Target, the ferrous iron uptake protein FeoA from Eubacteriales: MKTLKDVKPGQSAVVDKVLVTGTAKGRLMAMGVLKGATIGVVKVAPLGDPIEVQIKGYNLSFRKSEAEQIMVL

Starting antibody Fv, with the heavy chain (HC) and light chain (LC) each numbered sequentially: VH: QVQLVQSGAEVKKPGASVKVSCKASGYNVTDYFMHWVRQAPGQGLEWVGWILFDEGDTFYAQKFRGRVTMTRDTSISTAYMELSRLRSDDTAVYYCARQDILDNRQDLDYWGRGTLVTVSS VL: QAVLTQPPSVSGAPGQRVTISCTGSSSNIGAGFSVHWYQQLPGTAPKLLIYGNNNRPSGVPDRFSGSKSGTSASLAITGLQAEDEADYYCQSLDISTAGTVFGGGTQLTVL

The predicted pose of the binder on its target:
């Protein structure tokens, strides 16, 4: 199972699905994490956490635990 | 020619529920969020939440969690918002408005005419 | 509660320039989210006026313009006309709630 955590800096991936349900899923979807969305990994902090990504023309930081909940193709 | 056609005005008593509909046409509803936004008389816009037609995912503003339920019927391109345990301060015009799922803009580019819900004793 | 602050009212004479501010915070505009503007003519639904900070939908005159800097945004209206008399709302996304937030609205009066 490939997740956003497995995507290296400078690479992009297309979201397949979000592994959480309910409000946590809705929060990710509201931030642009939806099936078919392209997420680019900008950089990863020295300890592997957080992960800075670009979505919909803005940057977000994900915790490693959040990135593990986002399946990619 | 995008259209969002909303159901007619409703008059309700405190404690009742109301269900407002929004029928979409002129585009593929599965490409958009449907938002609900309300406006009390003389007041500003207040976001209620959104629903996604494809799998029915919803996300509500915290103020409305526990009282609002959003549903949809994709076969007739119609979204619904139900608000329960109505109070007089729920009196407002309720708008549906769409947002493109994959666009990086996140704006509400088309709005229904609104549905007036009046809650009075 | 909306955290985007707008002046409650502004006014101008025909032909003049007016600006409407929209002040947010690091959790919305300052997080890099776009600002959108809506015009609401009396008795009507809001209509998208400016999207993505500074883009005009088809049919919106170029005398309407938007900008964003830091945690704030601004709508400018030049060549003010009587038909511009309306309420104006800014809108953005808020990272802390993951929800849509609106400004409180600004009533523009054309004198």
């Amino acid at each position: 199972m490939k997740t956003l955590k497995d995507v290296k800096p400078g690479q992009s991936a297309v979201v397949d699905k979000v592994l959480v349900t309910g409000t946590a899923k809705g929060r990710l979807m509201a931030m642009g994490v939806l099936k078919g969305a392209t997420i680019g990994v900008v950089k990863v902090a020295p300890l592997g956490d957080p992960i800075e990504v670009q979505i919909k023309g803005y940057n977000l930081s994900f915790r490693k635990s959040e990135a593990e909940q986002i399946m990619v193709l | 020619q995008v259209q969002l056609v909303q159901s007619g005005a409703e008059v309700k008593k405190p404690g009742a529920s109301v269900k407002v509909s929004c029928k979409a046409s002129g585009y593929n509803v599965t490409d958009y969020f449907m938002h609900w936004v309300r406006q009390a008389p003389g007041q500003g816009l207040e976001w209620v939440g959104w629903i996604l037609f494809d799998e029915g995912d919803t996300f509500y503003a915290q103020k409305f969690r526990g009282r609002v339920t959003m549903t949809r019927d994709t076969s007739i391109s119609t979204a619904y918002m139900e608000l329960s345990r109505l109070r007089s301060d729920d009196t407002a015009v309720y708008y549906c408005a769409r947002q493109d799922i994959l666009d990086n803009r996140q704006d509400l580019d088309y709005w229904g005419r609104g549905t007036l819900v009046t809650v009075s004793s | 509660q909306a955290v985007l602050t707008q002046p409650p009212s502004v006014s101008g004479a025909p032909g003049q320039r007016v600006t409407i501010s929209c002040t947010g915070s690091s959790s919305n505009i300052g997080a890099g989210f776009s600002v959108h503007w809506y015009q609401q003519l009396p008795g009507t639904a809001p209509k998208l006026l400016i999207y993505g900070n500074n883009n005009r939908p088809s049919g919106v005159p170029d005398r309407f313009s938007g900008s964003k800097s830091g945690t704030s945004a601004s709508l400018a209206i030049t060549g003010l006309q009587a038909e511009d008399e309306a309420d104006y709302y800014c809108q953005s996304l808020d990272i802390s709630t993951a929800g849509t937030v609106f400004g409180g609205g600004t009533q523009l009066t054309v004198l």

All structures and binding effects described here were computed, not measured.

## Round 1: HC Q106M + LC I95K

With HC Q106M + LC I95K in place, the target was predicted to be engaged better than by the starting design. In CDR-H3, HC Gln106 had hydrogen-bonded to target Tyr58, whereas methionine rested against target Lys56, whose long hydrocarbon stem can suit a nonpolar partner.

In CDR-L3, LC Ile95 had packed against target Met31 and Leu60 and made a backbone hydrogen bond to target Arg27. The lysine only grazed Arg27 and Met31, but LC Thr97 now supplied a backbone bond to Arg27, and HC Asp57 gained packing against target Lys25. Neither mutation could be credited alone. Both were kept, forming the parent sequence for the next round.

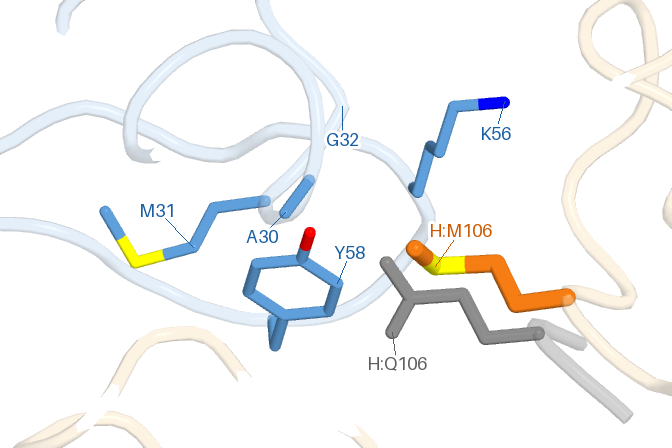
HC Q106M, with the old side chain in gray, the new one in orange, and target Ala30, Met31, Gly32, Lys56 and Tyr58 in blue. Here and below, any dashes link polar atoms that lie close in one sampled model; a bond that most other predictions lack is treated as absent in the text.

## Round 2: HC M106H + LC S34D

Following HC M106H + LC S34D, predicted binding was essentially unaltered. Histidine traded the methionine's contact with target Lys56 for a hydrogen bond to target Tyr58, while LC position 34, in CDR-L1, made no lasting contact as either residue. HC Asp103 lost its backbone bond to Lys56, but HC Asn104 bonded to that lysine's backbone and LC Phe33 reached target Leu60. Gains and losses may have cancelled, and the parent sequence was retained.

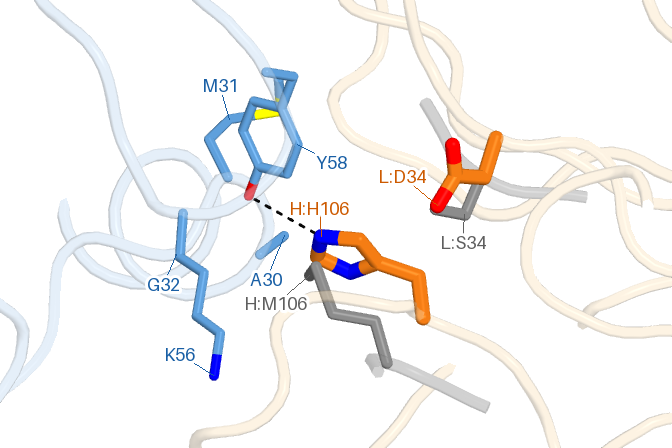
HC M106H + LC S34D, shown with target Ala30, Met31, Gly32, Lys56 and Tyr58.

## Round 3: LC F33L

LC F33L improved modelled binding over the parent sequence. This CDR-L1 residue leaned on target Tyr58 both before and after, and the new contact appeared elsewhere: LC Lys95 hydrogen-bonded to the backbone of target Asn59. The smaller leucine plausibly preserved the nonpolar contact while letting the neighboring loop settle closer. The mutation was carried forward.

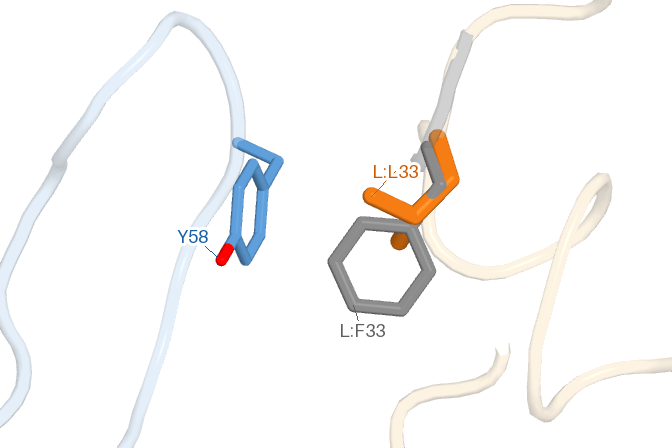
LC F33L beside target Tyr58.

## Round 4: HC N104L

After HC N104L, the complex showed severely impaired binding in the prediction. HC Asn104, in CDR-H3, had lain against target Lys56. Leucine kept that contact and added target Gly32, yet HC Ile101 and HC Asp103 both lost their backbone hydrogen bonds to Lys56. The nonpolar replacement may have shifted the loop, costing more in hydrogen bonds than it returned in packing. It was discarded.

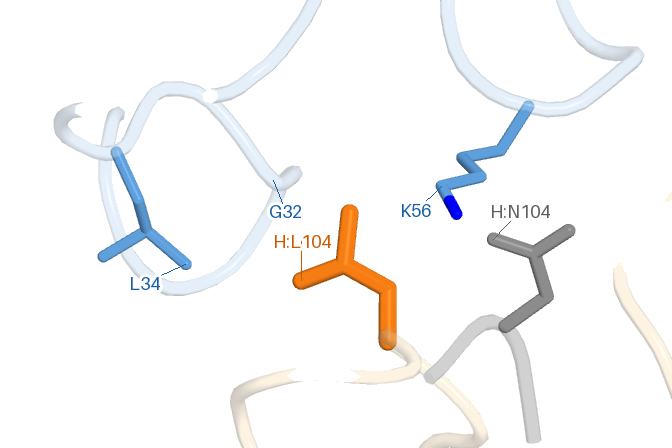
HC N104L near target Gly32, Leu34 and Lys56, with the old binder superimposed on the new pose.

## Round 5: HC D103L + LC L93Y

Carrying HC D103L + LC L93Y, the antibody was expected to be a much weaker binder than the parent sequence. HC Asp103 had made a backbone bond to target Lys56, and LC Leu93, in CDR-L3, had touched target Met31. The mutant could not be placed reliably on the target, so its contacts offered no explanation. Removing the aspartate could have disturbed CDR-H3, or tyrosine could have crowded Met31. Neither mutation was kept.

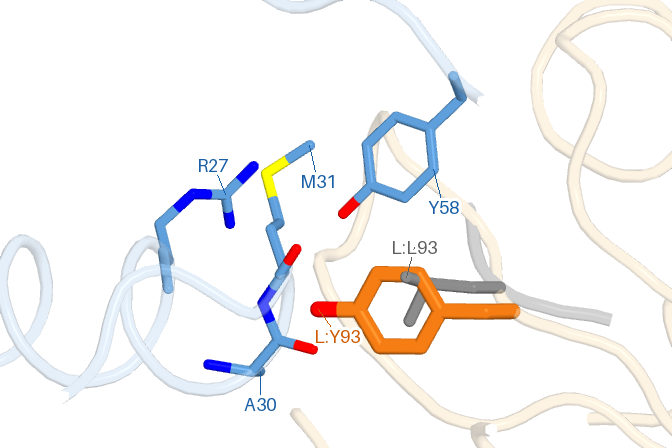
LC L93Y, shown with target Arg27, Ala30, Met31 and Tyr58.

## Round 6: LC L33Y

In the calculations, LC L33Y appeared to compromise binding badly. Tyrosine retained the leucine's contact with target Tyr58 and added target Met31, while HC Met106 also reached Tyr58. However, the bond from LC Lys95 to the backbone of target Asn59 disappeared. That bond had also been absent with phenylalanine, suggesting that an aromatic ring here hindered the fit despite touching more of the target. Leucine stayed.

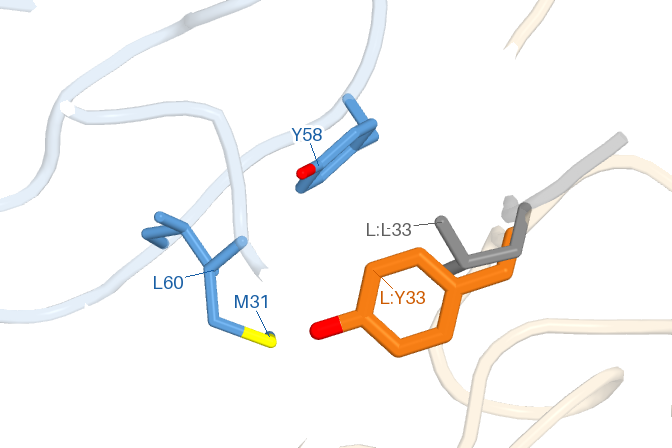
LC L33Y with target Met31, Tyr58 and Leu60.

## Round 7: LC A98L

With LC A98L in place, predicted engagement of the target was far poorer than for the parent sequence. The methyl group of LC Ala98, in CDR-L3, had sat against the target's helical residues Arg27 and Met31. No dependable arrangement emerged for the leucine variant. An alanine already in contact often leaves little spare room, so crowding was a reasonable inference. The mutation was dropped.

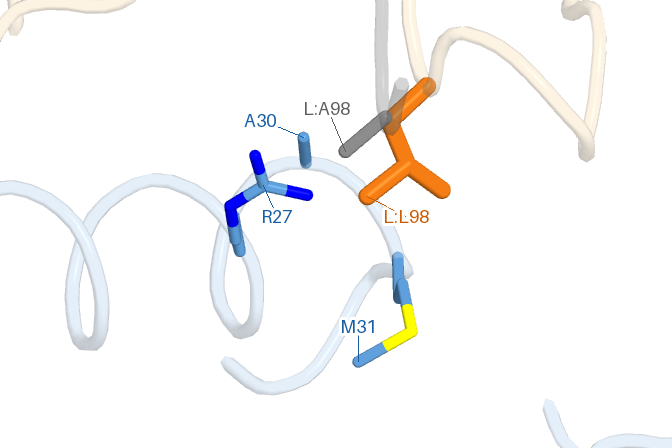
LC A98L beside target Arg27, Ala30 and Met31.

## Round 8: HC F59I + HC D103I

Following HC F59I + HC D103I, computed binding was sharply reduced. HC Phe59, in CDR-H2, had covered target Gly26, Arg27 and Ala30, and HC Asp103 had provided a backbone bond to target Lys56. The mutant's position was too uncertain to assign new contacts. Glycine and alanine leave a shallow helix surface that may suit a flat ring better than branched isoleucine, but the loss of the aspartate could equally have been responsible. The parent sequence stood.

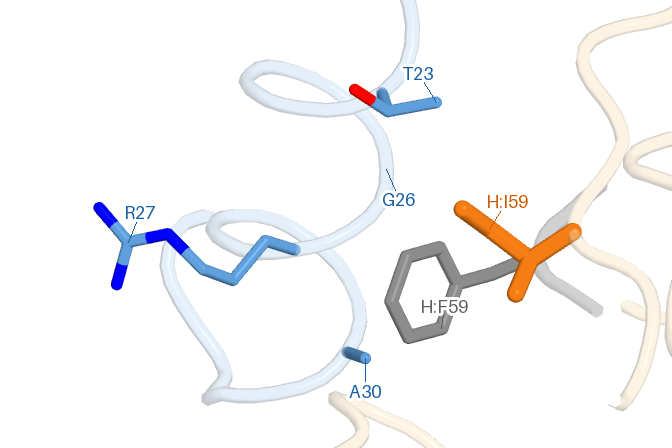
HC F59I with target Thr23, Gly26, Arg27 and Ala30.

## Round 9: LC L33I + LC S34D

With LC L33I + LC S34D, modelled binding held roughly steady against the parent sequence. Isoleucine met target Tyr58 as leucine had, and LC position 34 again formed no stable contact. This fitted the idea that LC position 33 favored a medium-sized aliphatic side chain, with its branching mattering little. The pair was not adopted.

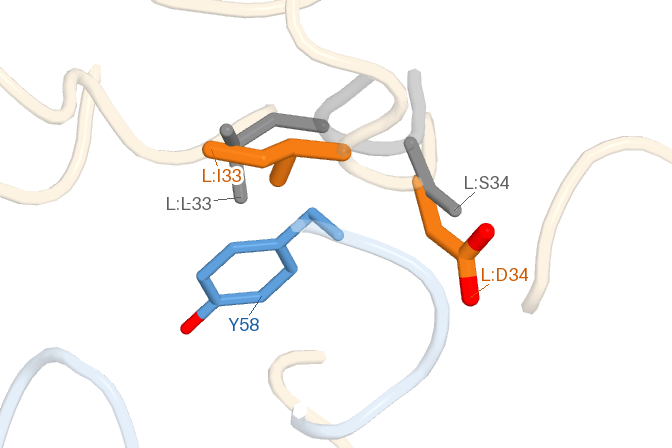
LC L33I + LC S34D, shown with target Tyr58.

## Round 10: HC E55H + HC D103E

After HC E55H + HC D103E, the complex was predicted to show greatly impaired binding. HC Glu55, in CDR-H2, had formed a salt bridge with target Lys25; histidine, which is mostly uncharged, found no steady partner. HC Glu103 kept the aspartate's charge but only brushed target Lys56, without the backbone bond. HC Ile101 lost its bond to Lys56 too, although HC Met106 gained contact with target Met31. The hold on both target lysines had thus been disturbed, and either could account for the result. Both mutations were rejected.

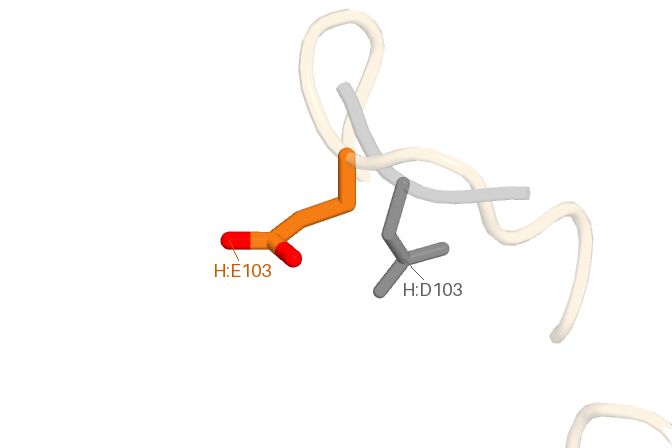
HC D103E, with no target residue near enough to be drawn.

## Round 11: HC I101F + HC N104L

Carrying HC I101F + HC N104L, the antibody was predicted to be a weaker binder than the parent sequence. Phenylalanine preserved the isoleucine's packing against target Leu34 but not its backbone bond to target Lys56. HC Leu104 touched target Gly32 and Ala37 as well as Lys56, and HC Met106 reached target Tyr58. As in round 4, broader packing apparently failed to make up for lost backbone bonding. Neither change was retained.

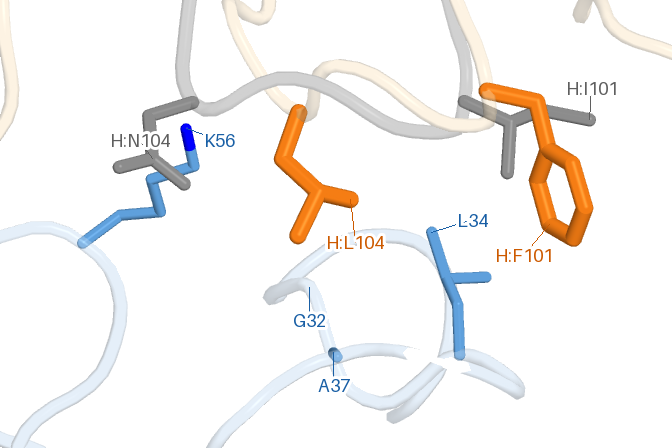
HC I101F + HC N104L near target Gly32, Leu34, Ala37 and Lys56, with the old binder superimposed on the new pose.

## Round 12: LC A98Q

According to the modelling, LC A98Q appeared to weaken binding greatly. Where alanine had fitted against target Arg27 and Met31, glutamine yielded no trustworthy bound structure. A polar and a nonpolar replacement had now fared alike, pointing to size as the likely problem. Alanine remained.

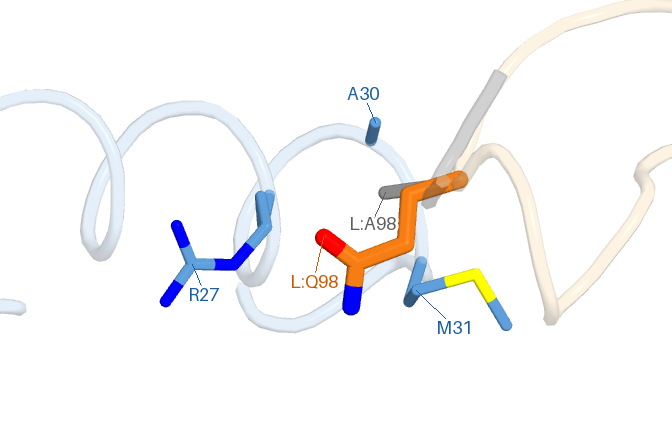
LC A98Q beside target Arg27, Ala30 and Met31.

## Round 13: HC L52F + HC I101V

With HC L52F + HC I101V in place, the model had the target engaged better than by the parent sequence. In CDR-H2, phenylalanine took over the leucine's contact with target Met29, and HC Phe33, in CDR-H1, now met that methionine too. HC Val101 kept both the packing against target Leu34 and the backbone bond to target Lys56. Methionine associates well with aromatic rings, which could explain the gain, although the smaller valine might also have eased the fit of CDR-H3. Both mutations entered the parent sequence.

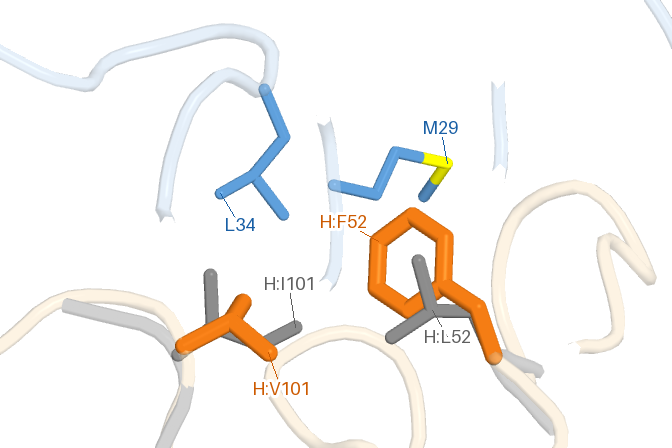
HC L52F + HC I101V with target Met29 and Leu34.

## Round 14: HC W50K

Following HC W50K, predicted binding fell steeply. HC Trp50, in CDR-H2, had spread across target Gly26, Met29 and Ala30. Lysine touched only Ala30, to whose backbone it also hydrogen-bonded. That bond was probably poor compensation for losing a broad ring and bringing a charge onto a largely nonpolar patch. Tryptophan was kept.

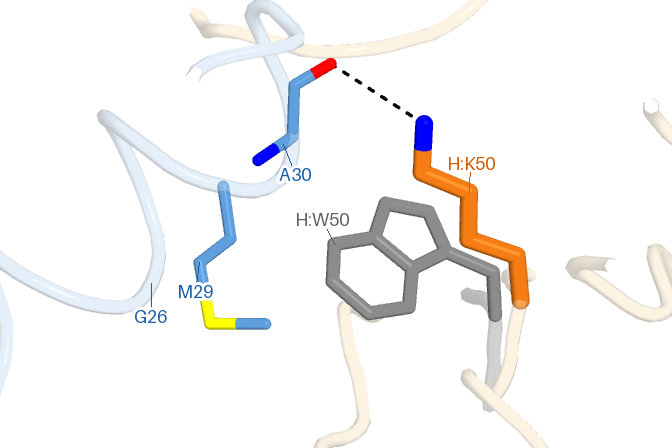
HC W50K with target Gly26, Met29 and Ala30.

## Round 15: HC N104L + HC M106H

With HC N104L + HC M106H, computed binding deteriorated relative to the parent sequence. Both original residues had rested against target Lys56. Leucine still did, adding target Gly32 and Ile55, while histidine merely skimmed target Ala30, Met31, Gly32 and Tyr58. HC Leu102 picked up target Gly36, but HC Val101 lost its backbone bond to Lys56. Every variant containing HC Leu104 had lost this bond, making the leucine the likelier cause. The pair was set aside.

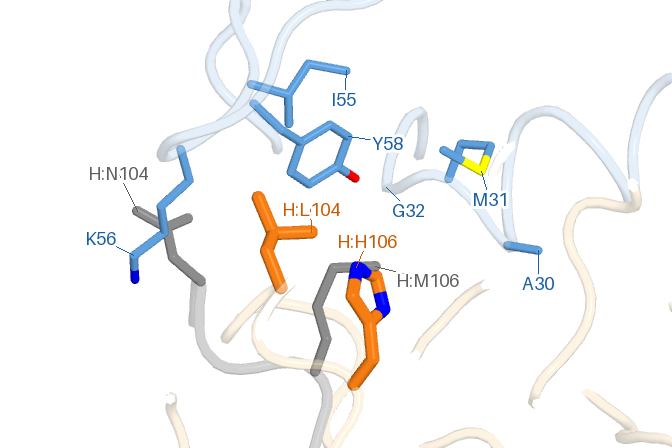
HC N104L + HC M106H with target Ala30, Met31, Gly32, Ile55, Lys56 and Tyr58.

## The final design and what the target favored

The best design came from round 13 and carried HC L52F + HC I101V + HC Q106M + LC F33L + LC I95K. It was predicted to bind far better than the starting antibody, with a confidently modelled interface.

Final sequence: VH: QVQLVQSGAEVKKPGASVKVSCKASGYNVTDYFMHWVRQAPGQGLEWVGWIFFDEGDTFYAQKFRGRVTMTRDTSISTAYMELSRLRSDDTAVYYCARQDVLDNRMDLDYWGRGTLVTVSS VL: QAVLTQPPSVSGAPGQRVTISCTGSSSNIGAGLSVHWYQQLPGTAPKLLIYGNNNRPSGVPDRFSGSKSGTSASLAITGLQAEDEADYYCQSLDKSTAGTVFGGGTQLTVL

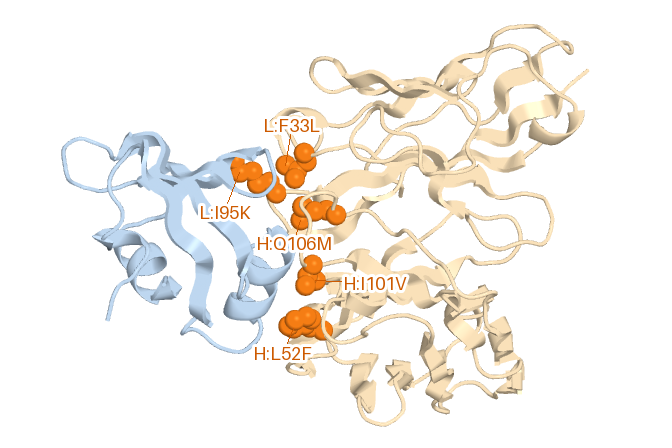
The whole final complex, with the target in pale blue, the binder in pale orange and the side chains that differ from the start as orange spheres.

On the target's helix, the predictions favored aromatic cover: HC Trp50 and HC Phe59 over target Gly26 and Ala30, with HC Phe33 and HC Phe52 joining the tryptophan around target Met29. Acidic HC Glu55 and HC Asp57 paired with target Lys25. Of these binder positions, only HC Trp50 was changed in isolation. CDR-L3 met target Arg27 through the backbone at LC Ser96 and LC Thr97, and target Met31 through LC Leu93 and LC Lys95, with a small alanine at LC position 98 touching both.

Around target Lys56, the predictions favored a CDR-H3 that kept its backbone hydrogen bonds from HC positions 101 and 103. The best version had valine at 101 against target Leu34, aspartate at 103, asparagine at 104 and methionine at 106. Beside target Tyr58, leucine or isoleucine suited LC position 33, apparently leaving LC Lys95 free to reach the backbone of target Asn59.

The changes to avoid were larger side chains at LC position 98, aromatic rings at LC position 33, lysine at HC position 50 and leucine at HC position 104. Replacing HC Glu55, HC Phe59 or HC Asp103 also looked risky, though each was tried only alongside another mutation. Added packing did not improve predicted binding when it cost the backbone bond from HC position 101 to target Lys56 or the bond to target Asn59.